# Reshaping a minibinder against the GTPase Obg

Our target is the OBG-type G domain of the GTPase Obg from Mycoplasmoides gallisepticum.

Target sequence: ANVGIVGYPNAGKSTLISKLSNAKPKIANYQFTTLVPILGIVENNDKRLVFADIPGLIENASEGYGLGHDFLRHVERCEVLIHLISMNPLDHDDVIDAYEKIMTELRKYSQLLVNKKMLVVANKMDVEGASENFNKLRSYLAKKGIDISSISAINGDVNNLVDRVFDLYQ

Starting binder: PSEEEIAEEIKEAFKEFIEDLKKKGMRDDVLFVLFIMWAYLRQLKDKELIYEAVEEMYENHKDLMSEEDRREFERFLEKLREEAEREKRRRQ

Modelled complex:
């Protein structure tokens, strides 16, 4: 079973997977940061899931080639998507805009993406100004009936998220 | 580094990861991981190189996959091969 992670490059996806996983692809740090695989195996008790960044989703969503639909095949097999968003004020001028831009790109691909179980996760709660951004985004999402979790991947404050993800696969 | 070198490094990393899946009894996840590998490789410009890398990794690991997953990935590979051939014809 698989979990897909969507979000801007600054969302902390690599850090999150690194803190969660027992195994990752080993690849040298290159100038090609978009080409560095971001995935890992995450274990909780007797269950195992593959967590993976969905690379190029936003950059290549609107190409219009016949392979665009095939690009989504791995997402179609995921039961859960994590939408990871940085709460660091230096990463986004407006966290609501950052959320909506990702959702707009997902809607361009297909109804299958909009029907997936999605966990919205605020990251980088350890930095100054994050609480203000979190409250702003949470209030916005509450009007839409959407719950949001908060974590600090770099500090390892991720256990609540892990529990939620594995509960969805029960 | 050349696109060939990048592709080789990506293949090696995913080969190691798929071996970990095998050791952990996670054969059902091989299809997903092959698509993720392609998602990284598709950022390269050389369509023939992309096809060859993906095809090689599939052939080397398809024995871990169910018949249903093999059929799904083979349909994808055919589309990828056709894209590479269209690029080759445009260059000629």
């Amino acid at each position: 079973a698989n979990v897909g992670i969507v979000g801007y490059p600054n969302a902390g996806k690599s850090t999150l997977i690194s803190k969660l996983s027992n195994a990752k692809p080993k690849i040298a740090n290159y100038q090609f940061t978009t080409l560095v695989p971001i995935l890992g195996i995450v274990e909780n008790n007797d269950k195992r899931l593959v967590f993976a960044d969905i690379p190029g989703l936003i950059e290549n969503a609107s190409e219009g080639y016949g392979l665009g639909h095939d690009f989504l095949r791995h997402v179609e097999r995921c039961e859960v998507l994590i939408h990871l968003i940085s709460m660091n004020p230096l990463d986004h001028d407006d966290v609501i805009d950052a959320y909506e831009k990702i959702m707009t790109e997902l809607r361009k691909y297909s109804q299958l993406l909009v029907n997936k179980k999605m966990l919205v996760v605020a990251n980088k709660m350890d930095v100054e100004g994050a609480s203000e951004n979190f409250n702003k985004l949470r209030s916005y999402l509450a009007k839409k009936g959407i719950d949001i979790s908060s974590i600090s991947a770099i500090n390892g404050d991720v256990n609540n998220l892990v529990d939620r993800v594995f509960d969805l696969y029960q | 580094p050349s696109e060939e070198e990048i592709a080789e490094e990506i293949k090696e990393a995913f080969k190691e990861f798929i071996e970990d899946l095998k050791k952990k009894g996670m054969r059902d996840d091989v299809l997903f991981v092959l698509f993720i590998m392609w998602a990284y490789l598709r950022q390269l410009k050389d369509k023939e190189l992309i096809y060859e890398a993906v095809e090689e990794m599939y052939e080397n690991h398809k024995d871990l996959m169910s018949e249903e997953d093999r059929r799904e990935f083979e349909r994808f590979l055919e589309k990828l091969r056709e894209e590479a051939e269209r690029e080759k014809r445009r260059r000629q």

The structures and binding effects we discuss are all computed predictions, and none has been measured.

## The margins of the interface

We begin with M65L, at a binder loop residue with no steady target contact. The variant comes out slightly ahead in the prediction. Leucine makes no steady contact either, and although binder Y40 gains a hydrogen bond to target D53, nothing local explains the gain. This becomes our template, the best design so far, against which we compare new substitutions.

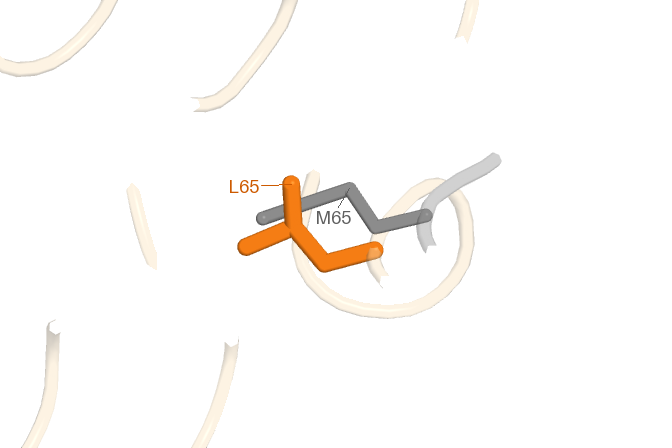
M65L has no target residue near enough to draw; in close-ups, old side chains are gray, new ones orange and target residues blue. In every panel, a dashed line is a polar contact in that particular model; the text follows the consensus of the predictions, so the two can differ.

Next we combine D20E, D29S and W38F. Binder D20 rests on target I41, D29 hydrogen-bonds to target A1 and N2 while touching V50, and W38 lies against target L67 and F71. The prediction puts this variant slightly ahead, making it the template. E20 only grazes the target, S29 keeps the hydrogen bonds, and F38 keeps the same partners. Smaller side chains seem sufficient at 29 and 38, though we cannot apportion the credit.

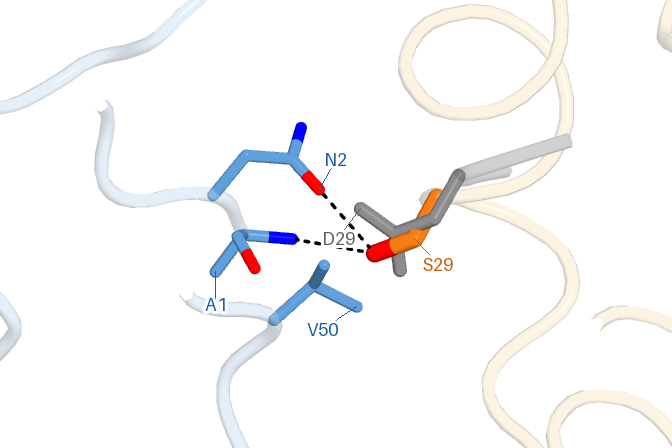
D29S beside target A1, N2 and V50.

## The target's loop and adjoining strands

Now take E9A, where the binder's glutamate leans on target Y30. It comes out about level, so the template stays. Alanine touches target F32 instead, suggesting that this loop offers interchangeable contacts.

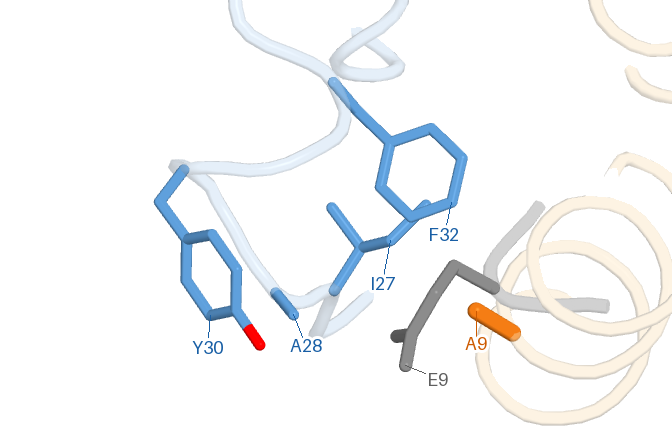
E9A with target I27, A28, Y30 and F32.

What about I6K, Y40A and K47P together? Binder I6 grazes target Y30 and L35, and K47 touches target Y65. Binder Y40 nestles among target L35, V36, P37 and P55, hydrogen-bonding to the I38 backbone. This variant lands far behind in the prediction. K6 reaches target T33 and P47 still meets Y65, but A40 barely reaches target I38. Losing the tyrosine's packing is a likely cause, although proline may also disturb helix 3.

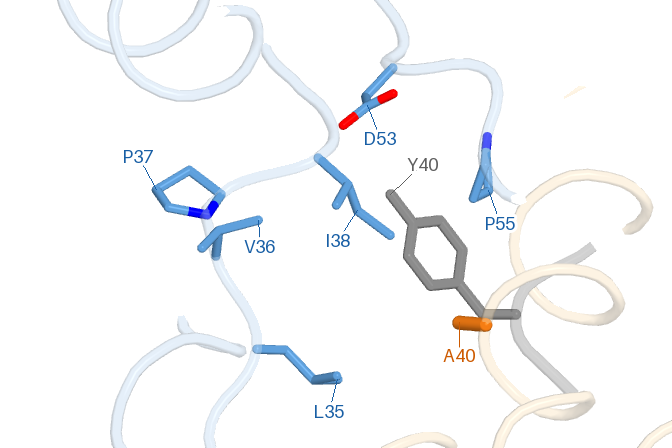
Y40A among target L35, V36, P37, I38, D53 and P55.

A13F enlarges a binder residue that just brushes target P25 and P37. The prediction is about even, and we keep the template. The ring reaches target K26, I27, A28, P37 and L39, but contacts elsewhere disappear, perhaps offsetting the added packing.

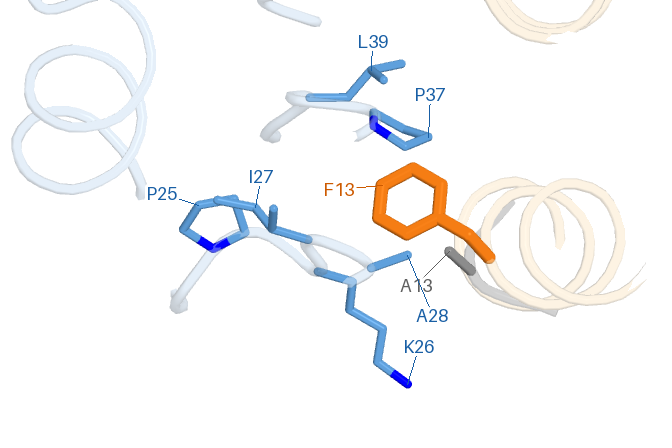
A13F against target P25 to A28, P37 and L39.

We turn to A13R, F14T and K24E. Alongside the light contacts of A13, binder F14 covers target P37 and L39, while K24 touches target I41, pairs with E43 and sits against the positively charged R48. This variant comes out ahead and becomes the template. R13 touches target K26 and P37 and hydrogen-bonds to the L39 backbone, T14 barely meets target P37, and E24 forms a salt bridge with target R48. Turning repulsion into attraction plausibly helps, though this variant does not isolate it.

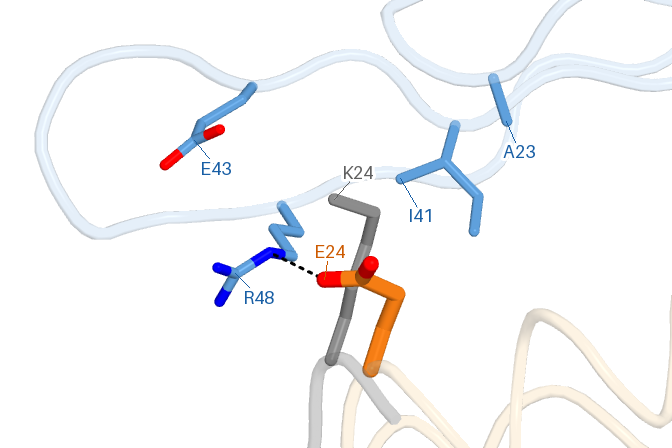
K24E near target A23, I41, E43 and R48.

With E20M we replace a binder glutamate that skims target I41. The variant falls behind in the prediction. Methionine settles on target I27 and A28, while binder P1 and E9 lose target F32. It may be drawing the loop into a less favorable arrangement.

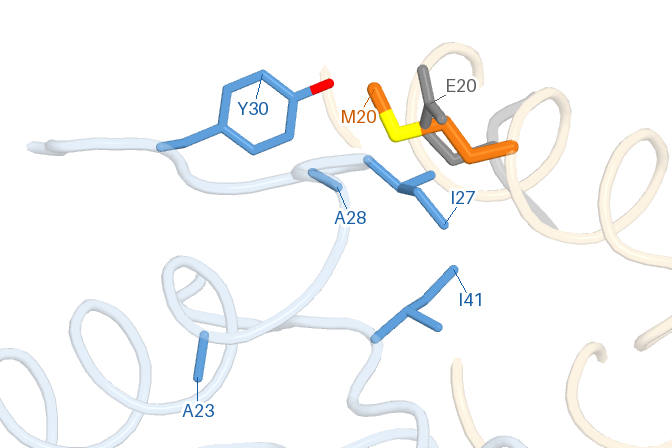
E20M with target A23, I27, A28, Y30 and I41.

## The end of helix 2 and the face of helix 1

Consider R42S, Q43K and A53S. Binder R42 contacts target Y65, Q43 brushes target L35 and N60, and A53 has no steady partner. The result is roughly a tie, leaving the template unchanged. S42 meets target F71, K43 makes only glancing contacts, and S53 has no steady partner either. These positions appear tolerant.

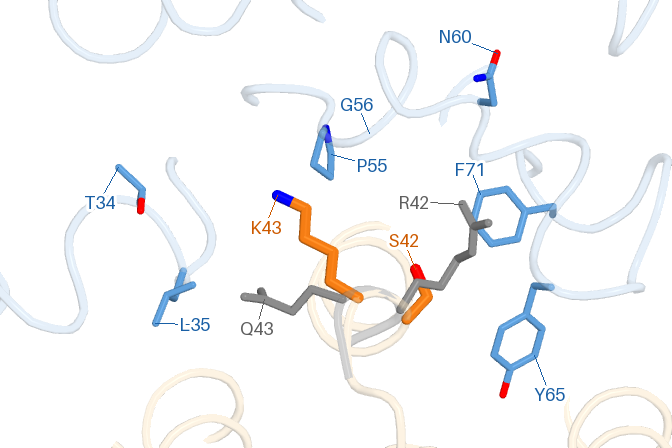
R42S and Q43K with target residues including T34, P55, Y65 and F71.

Now we pair R42I and Q43W, at those same sites, with F17S. The binder's F17 spans target L39, G40, I41 and V50. In the prediction, the combination comes out far behind. I42 finds target A61, Y65 and F71, and W43 finds target E59 and A61, but S17 hardly reaches target L39. Probably the new contacts cannot compensate for uncovering the hydrophobic strand surface.

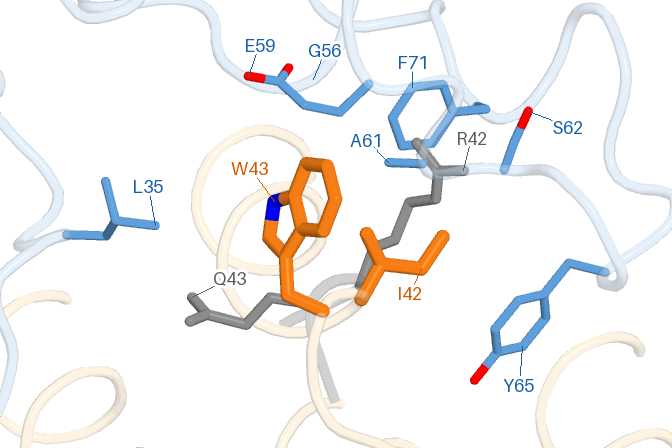
R42I and Q43W with target residues including E59, A61, Y65 and F71.

Our next substitutions are E9M, V33Y and E72D. Binder E9 touches target F32, V33 touches target L39, and E72 forms salt bridges with target R73 and R77. This variant trails far behind the template. M9 keeps its partner, Y33 adds target P37, and D72 touches target H74 and holds R77 but loses R73. Crowding by the tyrosine or the aspartate's shorter reach could be responsible.

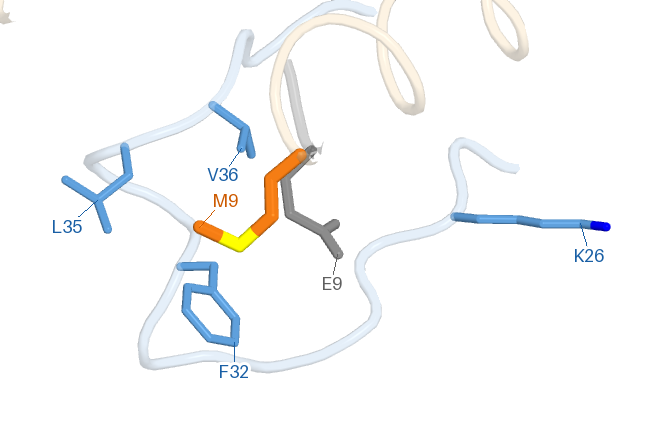
E9M beside target K26, F32, L35 and V36.

Suppose we make E9A, R13S and R27E. Binder E9 rests on target F32, R13 engages target K26, P37 and the L39 backbone, and R27 has no lasting contact. The variant comes out neither clearly ahead nor behind, and the template stands. A9 retains its contact, S13 moves to target V36, and E27 remains unengaged. The arginine's hydrogen bond therefore looks dispensable.

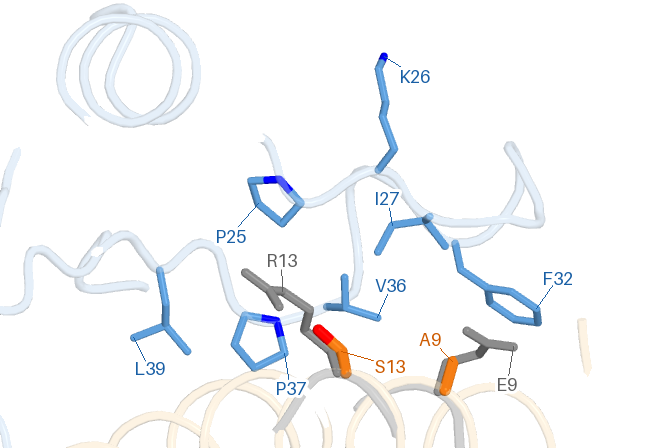
R13S and E9A with target residues including K26, F32, V36, P37 and L39.

## The target's strands and neighboring helix

Here we combine E9V, F17I and F35T. Binder E9 meets target F32, F17 covers the strand patch around target L39, and F35 lies along target R73, H74 and R77. The prediction places this variant far behind. V9 shifts to target Y30, I17 keeps target L39 and I41 but loses G40 and V50, and T35 meets target F71, H74 and V75. Losing either ring may be costly, and all three replacements are beta-branched, which can weaken helices.

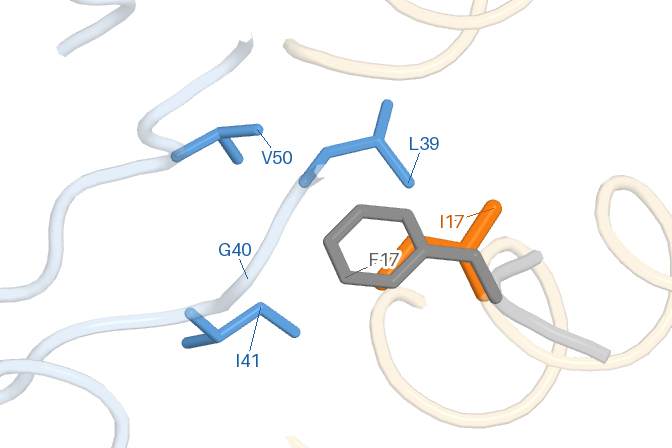
F17I over target L39, G40, I41 and V50.

Then come R13P, M26Y and Y40I. Binder R13 bonds to the target's L39 backbone, M26 touches target I41, R48 and L49, and Y40 sits by target P37 and P55, bonding to the D53 backbone. This variant ends up far behind, and the binder shifts on the target. P13 touches target V36, Y26 trades target L49 for V50, and I40 loses target V36 and the hydrogen bond. We can again suspect the missing tyrosine, along with proline inside helix 1.

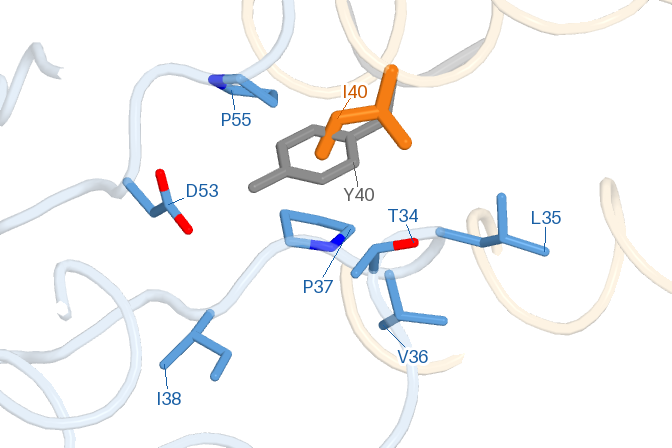
Y40I among target T34 to I38, D53 and P55.

M26I alone changes the binder methionine lying against target I41, R48 and L49. It comes out about level and is not carried forward. Isoleucine keeps I41 and R48, so reaching L49 seems unnecessary.

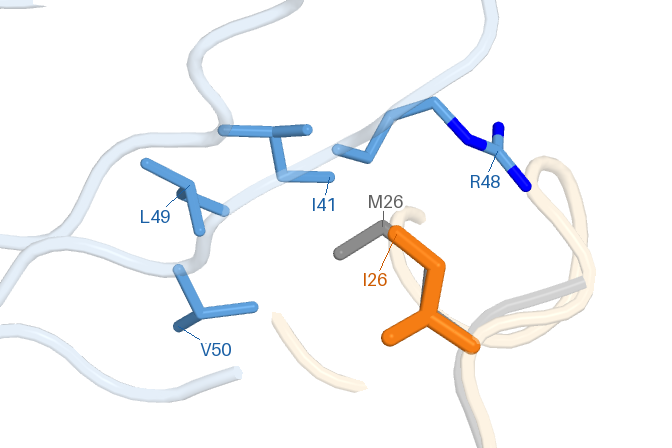
M26I beside target I41, R48, L49 and V50.

Now look at P1S, S29T and F32N. Binder P1 touches target F32, and S29 hydrogen-bonds to target N2. The binder's own F32 sits among target N2, V50, A52, H74 and C78. The variant comes out behind in the prediction. S1 has no steady contact, and T29 exchanges its hydrogen bond for contact with target V50. N32 bonds to the target's A1 backbone and retains H74, but gives up the rest of the pocket. A small polar side chain probably suits this largely hydrophobic site poorly, though the other substitutions may contribute.

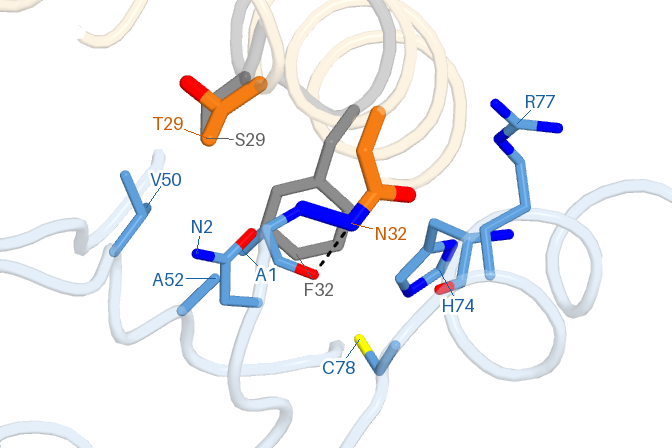
F32N and S29T with target A1, N2, V50, A52, H74, R77 and C78.

## The whole interface

Our best design carries A13R, F14T, D20E, K24E, D29S, W38F and M65L. It comes out far ahead of the starting binder in the prediction, with a confidently modelled interface.

Its sequence: PSEEEIAEEIKERTKEFIEELKKEGMRDSVLFVLFIMFAYLRQLKDKELIYEAVEEMYENHKDLLSEEDRREFERFLEKLREEAEREKRRRQ

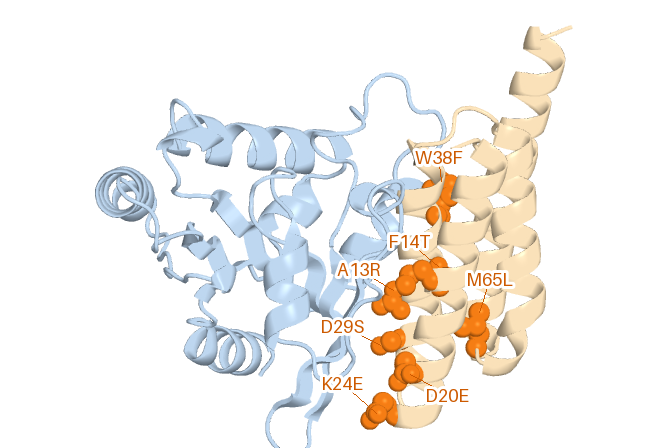
The final complex, with the target pale blue, the binder pale orange and side chains that differ from the start as orange spheres.

So what does this target want? The predictions favor aromatic binder residues at the center: F17 over target L39 to I41, F32 by target V50 and A52, F35 along target H74, and Y40 against target P37 and P55. We infer their importance from combined substitutions, since none is changed alone.

Around them, the favored design offers acids to the target's arginines, E24 to R48 and E72 to R73 and R77, while binder K79 pairs with target D70. It also keeps a small hydrogen-bonding residue at binder position 29 and a compact hydrophobic one at 33. Binder positions 9, 13 and 26 allow some variety.

The predictions argue against shrinking the central aromatics or placing methionine at binder position 20 and, less certainly, against bulk at 33, a shorter acid at 72 or prolines in the helices.